Refining a nanobody against Paramecium pyridoxal phosphate homeostasis protein

The target is pyridoxal phosphate homeostasis protein from Paramecium: MQTLLQQNLQKVLQTIVKASETTNKQVTLVAVSKTKPVELIKEAYEGGQKHFGENYVNELIEKAPLLPNDISWHFIGHLQTNKVSTIMKIQNLEFIQSVDSLKLAQKIEKHCEKLGRNINIFVQIKLSEEESKTGAEIDEAKLIIQEIITKFKFIKLIGLMTIGPIGNKEIFQQLVDLAKKFENEFNLQPLNLSMGMSGDYLDAIKYGADYVRVGSAIFGERNVKQ

The starting binder is a nanobody, numbered sequentially along its chain: QVQLQESGGGLVMTGGSLRLSCAVSGRTFIIYYMAWFRQAPGKEREFVSGMDVSTDKTYSADSVKDRFTISRDKTKNTVYLQMNSLKPEDTAVYYCAASDSPYLKRIPNPSEYDYWGQGTQVTVSS

The predicted pose of the binder on its target:
Amino acid sequence: MQTLLQQNLQKVLQTIVKASETTNKQVTLVAVSKTKPVELIKEAYEGGQKHFGENYVNELIEKAPLLPNDISWHFIGHLQTNKVSTIMKIQNLEFIQSVDSLKLAQKIEKHCEKLGRNINIFVQIKLSEEESKTGAEIDEAKLIIQEIITKFKFIKLIGLMTIGPIGNKEIFQQLVDLAKKFENEFNLQPLNLSMGMSGDYLDAIKYGADYVRVGSAIFGERNVKQ
Amino acid sequence: QVQLQESGGGLVMTGGSLRLSCAVSGRTFIIYYMAWFRQAPGKEREFVSGMDVSTDKTYSADSVKDRFTISRDKTKNTVYLQMNSLKPEDTAVYYCAASDSPYLKRIPNPSEYDYWGQGTQVTVSS
């Protein structure tokens, strides 16, 4: 017998499968679990969810050790360079989706080398002046990509990420177009796109998202603690 | 150094199922792609199914994509090939292969893979 959370999870997964039929892409659901207690994360995990997204370093380092070690953690919030050593201690941190500067990428690479591990990254792109204060400008993104593909050994560039206003389909098309320009300029295999959230992930998938970051449609609105 | 060990081969009747396993040891953090290839007597080694282990995206040859499923257990560093509805033409030695290149040009091409297991025999009887 499924809980309400697990029923919400299945509805989201079914929507993803149906929307992805038109693109023939294998879309990954990232369950956004910021501010949620470990019990709700376990509930989603027991419903089959393996990918979870977190925005805050201190919250992730407290929660990850209490949860199954085959969870794939995505860090999707702003990552300060002085927090890299802390977050990299999480052995099943598999993705950092918010790389938005060359200094951050270099710091991550250095720590991966010291630890003898790899990490997958997305370069976060700033496509909306009004909505996003974070993300790399296009010229900075090119520097990050160039350094990764020519000099880095432990970071794998998975693709591009963006955060935009809910319902702004133009942002999705802009990220698609940018990815194709970078693929051609740097002679890369197709870049994965992380875009789309609870309010617009269906449209994001139809535009070509590979990863969607869904929180409230699974967990409900923000968790209120006493 | 990365090492690959296949297991799970054997004799099975037409229509049956087998699950192959590939245990990965050594510097596993440098592995970005895993694949299964097979080689029947007198034939070239051919691609069966592969996986980008960074994204869990999978690729399969058209001849097996409705019958074979590649998957992994990252906590055990093990990749699996679930083979259903087996046919006599699936008889071959099955090889696990891995690439330490994060940016493959051609996933079905065996020259893209740096590490190989010794193989496990699968025989499908009529």
């Amino acid at each position: 017998m499924q809980t309400l959370l697990q029923q919400n999870l299945q509805k989201v997964l079914q929507t993803i499968v149906k929307a992805s039929e038109t693109t023939n892409k294998q879309v990954t659901l990232v369950a956004v679990s910021k501010t949620k207690p470990v019990e709700l994360i376990k509930e989603a995990y027991e419903g089959g969810q393996k990918h979870f997204g977190e925005n805050y370093v201190n919250e992730l380092i407290e929660k990850a050790p209490l949860l199954p070690n085959d969870i794939s953690w995505h860090f999707i919030g702003h990552l300060q360079t002085n927090k890299v050593s802390t977050i990299m201690k999480i052995q099943n941190l598999e993705f950092i989706q918010s790389v938005d500067s060359l200094k951050l990428a270099q710091k991550i690479e250095k720590h991966c080398e010291k630890l003898g591990r790899n990490i997958n990254i997305f370069v976060q792109i700033k496509l909306s002046e009004e909505e996003s204060k974070t993300g790399a400008e296009i010229d900075e993104a090119k520097l990050i990509i160039q350094e990764i593909i020519t000099k880095f050994k432990f970071i794998k560039l998975i693709g591009l990420m963006t955060i935009g206003p809910i319902g702004n389909k133009e942002i999705f098309q802009q990220l698609v177009d940018l990815a194709k320009k970078f693929e051609n300029e740097f002679n890369l295999q197709p870049l994965n796109l992380s875009m789309g959230m609870s309010g617009d992930y269906l449209d994001a998938i139809k535009y070509g998202a590979d990863y969607v970051r869904v929180g409230s449609a699974i967990f409900g609105e923000r968790n209120v603690k006493q | 150094q990365v090492q690959l060990q296949e297991s799970g081969g054997g004799l099975v009747m037409t229509g049956g199922s087998l699950r192959l396993s590939c245990a990965v040891s050594g510097r596993t953090f440098i592995i970005y792609y895993m694949a299964w290839f097979r080689q029947a007597p007198g034939k070239e080694r051919e691609f069966v199914s592969g996986m980008d282990v960074s994204t869990d995206k999978t690729y399969s040859a058209d001849s097996v994509k409705d019958r074979f499923t590649i998957s992994r257990d990252k906590t055990k560093n093990t990749v699996y090939l679930q083979m259903n509805s087996l046919k006599p033409e699936d008889t071959a030695v099955y090889y696990c292969a891995a690439s330490d290149s994060p940016y493959l040009k051609r996933i079905p091409n065996p020259s893209e893979y740096d590490y190989w297991g010794q193989g496990t025999q699968v025989t499908v009887s009529s």

All structures and binding effects described here are computed rather than measured.

What does the binder replacement p.Tyr32Trp do to binding? Predicted binding is about the same. In the CDR1 loop, Tyr32 hydrogen-bonds to the backbone of target Lys153 and rests against Lys156. Tryptophan gives up that bond but covers target Asn118 as well as Lys156, plausibly an even trade. The starting design remains the incumbent, the best so far and the basis for the next step.

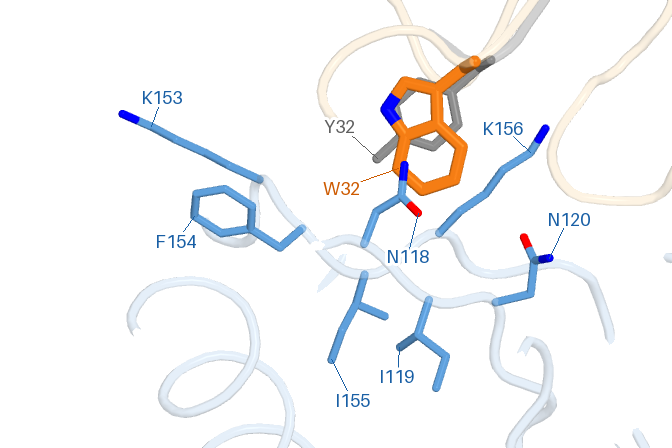
Binder p.Tyr32Trp near target Asn118, Lys153 and Lys156, with the old side chain gray, the new one orange and target residues blue. Dashes in these pictures mark polar contacts in a single prediction; a bond that most other predictions lack is treated as absent in the text.

Is binding preserved, improved or reduced by p.Phe29Arg, p.Asp52Glu and p.Ser54Asp together? It is predicted to be greatly reduced. The incumbent's Phe29 lies against target Gly116, Arg117 and Phe154. In CDR2, its Asp52 forms a salt bridge with target Lys156, and its Ser54 hydrogen-bonds to target Asn120 and Lys156. The variant cannot be placed reliably, so its contacts are unknown, though a positive charge beside target Arg117 may be unwelcome.

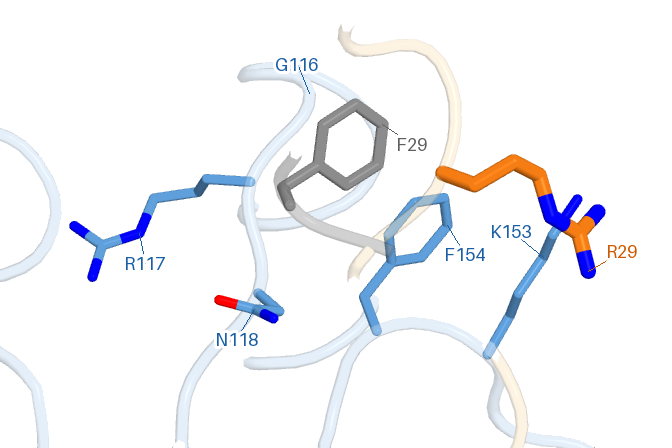
Binder p.Phe29Arg, overlaid on the incumbent's pose, near target Gly116, Arg117 and Phe154.

Is the combination of p.Phe29Asn, p.Ser54Tyr and p.Lys57Thr a gain, a loss or neutral? A large predicted loss. It removes the binder's Phe29 ring, puts bulk where a small serine sits, and takes away the charge that pairs Lys57 with target Asp210. No dependable pose emerges, and the blame cannot be divided among the replacements.

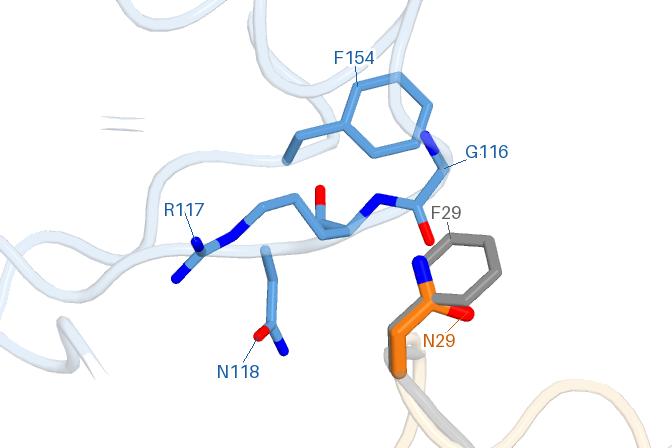
Binder p.Phe29Asn, overlaid on the incumbent's pose, near target Arg117, Asn118 and Phe154.

What consequence does p.Pro102Gln have? Predicted binding becomes stronger. In CDR3, Pro102 simply leans on target Lys156. Glutamine hydrogen-bonds to the backbone of target Lys153 and Ile155, while its own backbone bonds to Lys156. Proline has neither a backbone NH nor a polar side chain, so glutamine probably suits this target strand by supplying both. Binder Tyr33 also gains a bond to target Lys156, while binder Lys105 loses one to target Gln189. This variant becomes the incumbent.

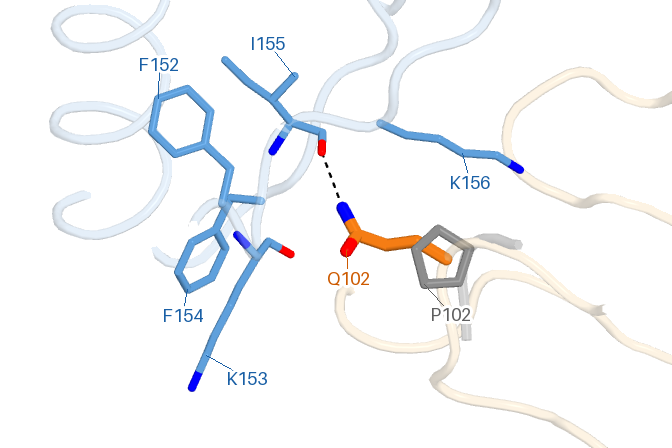
Binder p.Pro102Gln beside target Lys153, Ile155 and Lys156.

Does p.Lys57Arg preserve, improve or reduce binding? It improves modelled binding. In the current incumbent, Lys57 only grazes target Gln26 and Asn192. Arginine hydrogen-bonds to target Thr28 and the backbone of Gln26 and Asp210, and lies against Gln26 and Tyr211. The charge is unchanged, so the benefit likely comes from arginine's longer reach and its flat tip, rich in hydrogen-bond donors. Arg57 is carried forward.

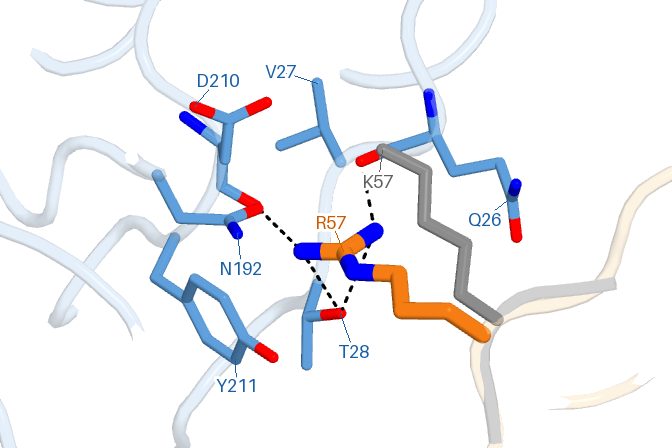
Binder p.Lys57Arg among target Gln26, Thr28, Asp210 and Tyr211.

Do p.Ile30Trp, p.Tyr32Leu and p.Asp52Glu amount to a gain, a loss or no change? A large computed loss. The incumbent's Ile30 and Tyr32 cover target Arg117, Asn118, Phe154 and Lys156 between them, and its Asp52 pairs with that lysine. The variant has no trustworthy pose, so contacts cannot explain the result. Glu52 has now appeared in two poor combinations, but never alone.

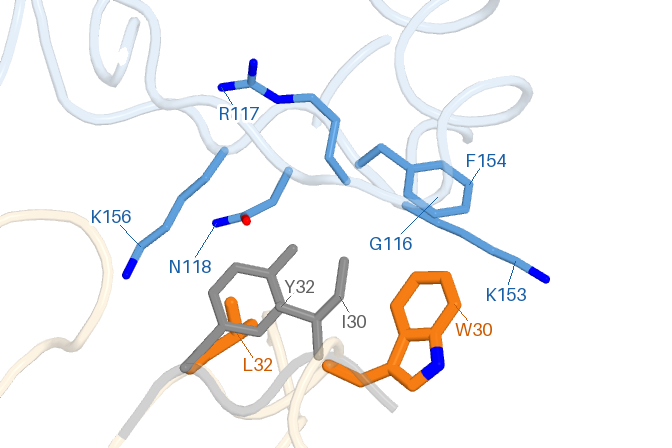
Binder p.Ile30Trp and p.Tyr32Leu, overlaid on the incumbent's pose, near target Asn118, Phe154 and Lys156.

What happens to binding with p.Ile30Leu, p.Tyr32Trp and p.Asp56Glu? It is predicted to strengthen. Binder Leu30 gives up isoleucine's contacts, while neighboring Phe29 regains contact with target Gly116, Arg117 and Asn118. Binder Trp32 exchanges the bond to target Lys153 for packing against Phe154. Binder Glu56 reaches target His51 with a hydrogen bond, where the shorter aspartate has no steady partner. Some bonds from binder Ser54 and Arg57 disappear. All three replacements enter the incumbent, and none can take individual credit.

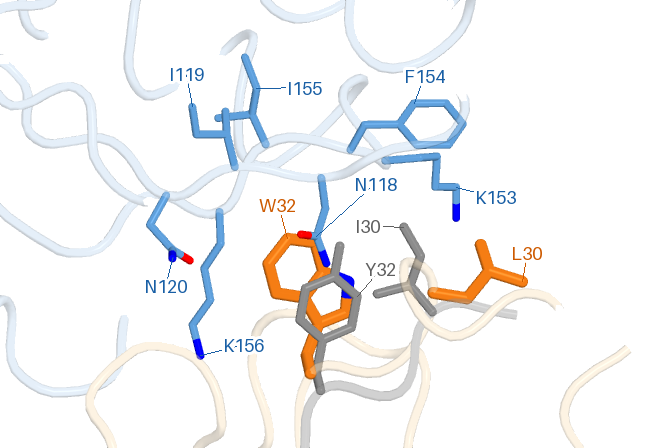
Binder p.Tyr32Trp and p.Ile30Leu near target Asn118, Phe154 and Lys156.

Is binding preserved, improved or reduced after p.Thr58Arg? It is roughly preserved in the prediction. Binder Thr58 only brushes target Gln26, and arginine finds no lasting contact. The bond from binder Glu56 to target His51 also vanishes, suggesting that it is dispensable. The incumbent keeps Thr58.

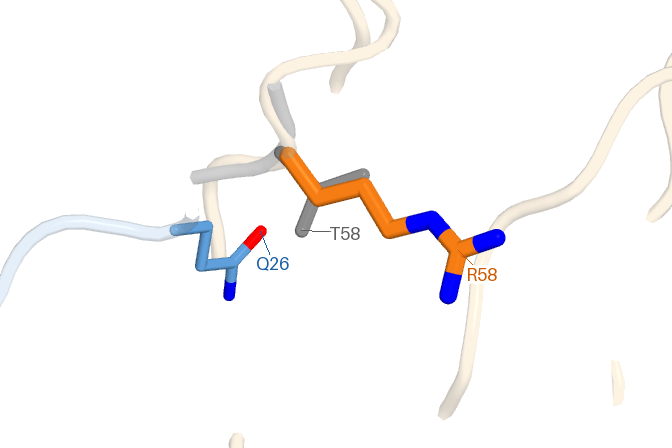
Binder p.Thr58Arg near target Gln26.

Should p.Tyr103Gly be labelled gain, loss or neutral? A large predicted loss. In CDR3, Tyr103 nestles against target Ile149, Lys156 and Leu157 and hydrogen-bonds to the Leu157 backbone. Glycine keeps none of this, and binder Tyr33 and Gln102 lose bonds to target Lys156. The ring seems both to cover a hydrophobic patch and to steady its neighbors.

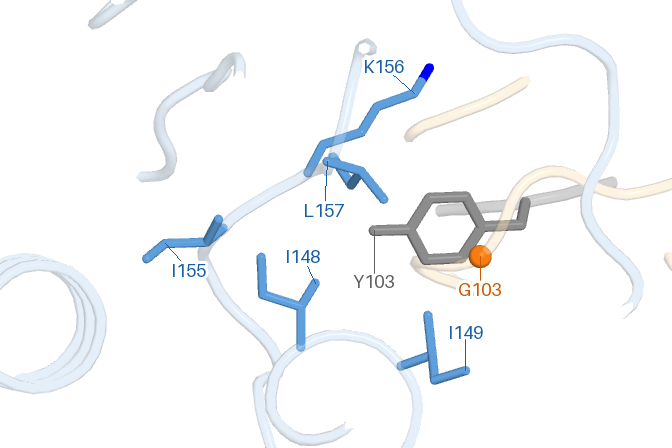
Binder p.Tyr103Gly beside target Ile149, Lys156 and Leu157.

How do p.Phe29Glu, p.Thr58His and p.Lys105Gln affect binding? Modelled binding becomes much weaker. Binder Glu29 keeps the backbone bond to target Asn118 but loses the ring's packing. Binder His58 and Gln105 turn glancing contacts into backbone bonds to target Gln26 and Gln189, respectively. The lost packing may outweigh these additions, although this step does not isolate it.

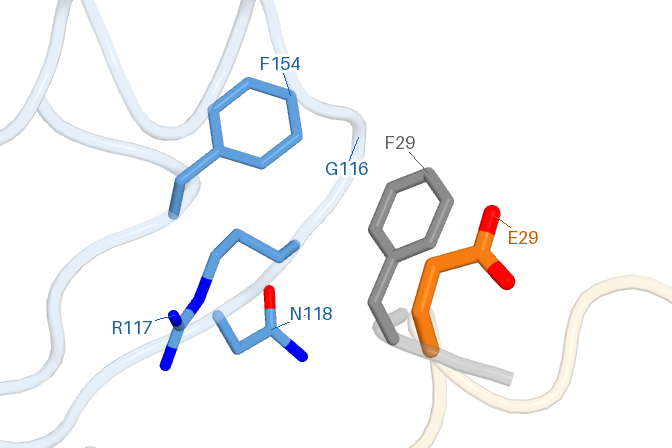
Binder p.Phe29Glu near target Gly116, Arg117, Asn118 and Phe154.

Does p.Thr55Tyr leave binding preserved, improved or reduced? Sharply reduced, by prediction. Binder Thr55 sits against target Ile158. Tyrosine keeps that contact, adds target Phe95 and Asn120, and hydrogen-bonds to Asn192, so its own contacts do not explain the drop. Elsewhere, binder Ser54, Glu56 and Thr75 lose contacts with target Lys156, His51 and Asp70, respectively, hinting that the bulky ring shifts the fit.

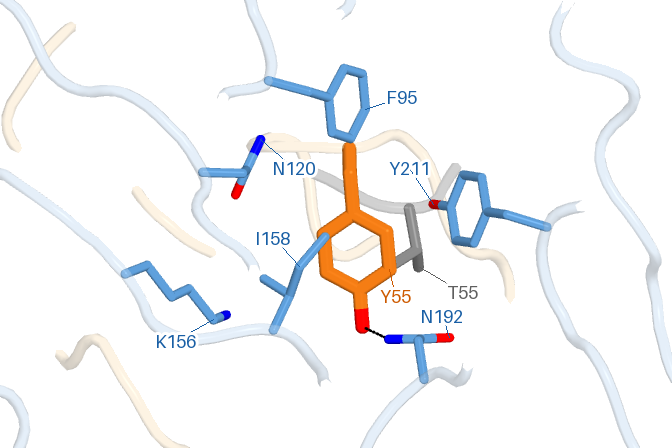
Binder p.Thr55Tyr among target Phe95, Asn120, Ile158 and Asn192.

Is p.Phe29Ser a gain, a loss or neutral? A computed loss. Serine retains the backbone bond to target Asn118, which needs no particular side chain, but no longer covers Gly116, Arg117 and Phe154. Because this replacement comes alone, it is better evidence than the earlier combinations that the ring contributes.

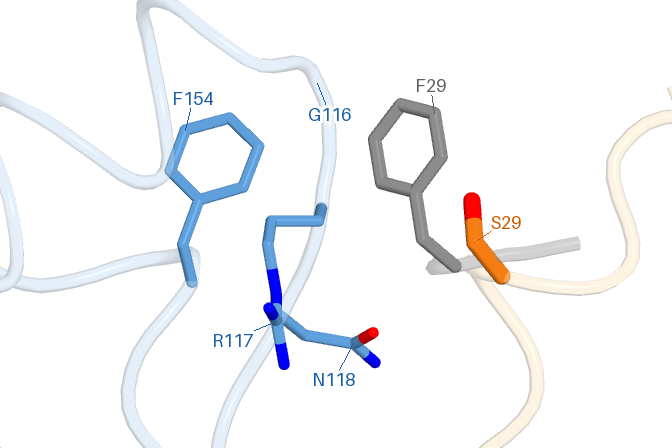
Binder p.Phe29Ser near target Gly116, Arg117, Asn118 and Phe154.

What follows for binding from p.Tyr103Leu? It is predicted to become much weaker. Leucine only skims target Leu188, giving up tyrosine's hold on Ile149, Lys156 and Leu157, and binder Gln102 again loses its backbone bond to target Lys156. Hydrophobic character alone is apparently insufficient without the ring's shape and reach.

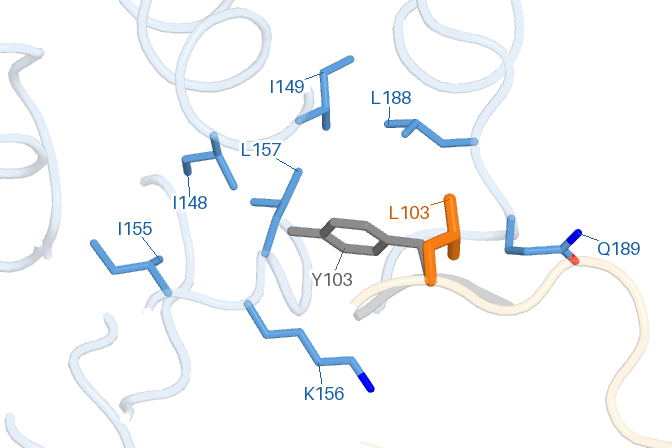
Binder p.Tyr103Leu near target Ile149, Leu157 and Leu188.

Is binding preserved, improved or reduced by p.Arg57Lys? Computed binding is greatly reduced. In this incumbent, Arg57 hydrogen-bonds to target Asn192 and forms a salt bridge with Asp210, whereas lysine makes no stable contact. Lysine does reach Asp210 in the starting design, but swaps in both directions suggest that arginine holds this region more dependably.

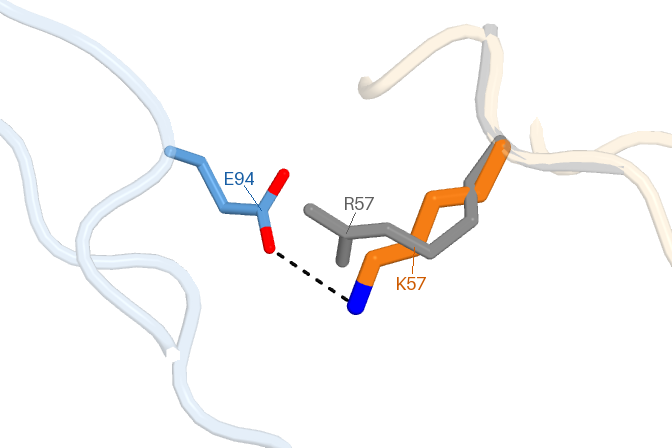
Binder p.Arg57Lys, with the incumbent overlaid on the variant's pose and target Glu94 drawn.

Does p.Tyr103Phe count as gain, loss or neutral? A predicted loss, though milder than with glycine or leucine. Phenylalanine still lies against target Ile149 and Leu157 and adds Leu188, but loses the Lys156 contact and the bond to the Leu157 backbone. The series suggests that the ring does much of the work and the hydroxyl adds to it. The incumbent keeps Tyr103.

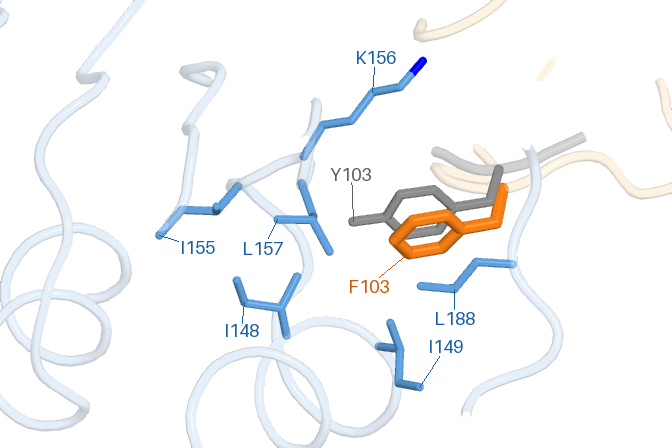
Binder p.Tyr103Phe beside target Ile149, Leu157 and Leu188.

The best design carries p.Ile30Leu, p.Tyr32Trp, p.Asp56Glu, p.Lys57Arg and p.Pro102Gln. Its interface is modelled with confidence, and it is predicted to bind far better than the start.

Its sequence is: QVQLQESGGGLVMTGGSLRLSCAVSGRTFLIWYMAWFRQAPGKEREFVSGMDVSTERTYSADSVKDRFTISRDKTKNTVYLQMNSLKPEDTAVYYCAASDSQYLKRIPNPSEYDYWGQGTQVTVSS

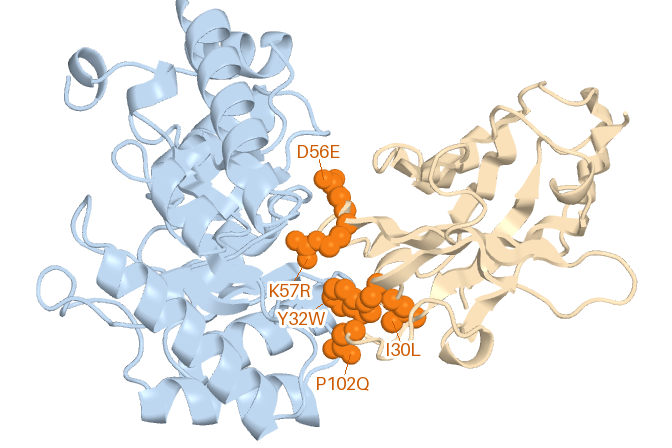
The final complex, with the target pale blue, the binder pale orange and side chains that differ from the start as orange spheres.

The predictions favor a binder that surrounds target Lys156, here using Trp32 for packing, Tyr33 for a hydrogen bond, Asp52 for a salt bridge and Gln102 for bonds to the nearby target backbone. Around that center, they favor a phenylalanine ring at binder position 29 against target Arg117 and Phe154, arginine at 57 facing target Asn192 and Asp210, and tyrosine at 103 against target Ile149 and Leu157. The binder's framework Lys74 also pairs with target Glu94, though no step tests it.

Binder position 58 tolerates arginine without predicted benefit. The predictions argue against removing the ring at 29, putting bulky tyrosine at 55, returning to lysine at 57 or proline at 102, and trimming Tyr103, even by just its hydroxyl.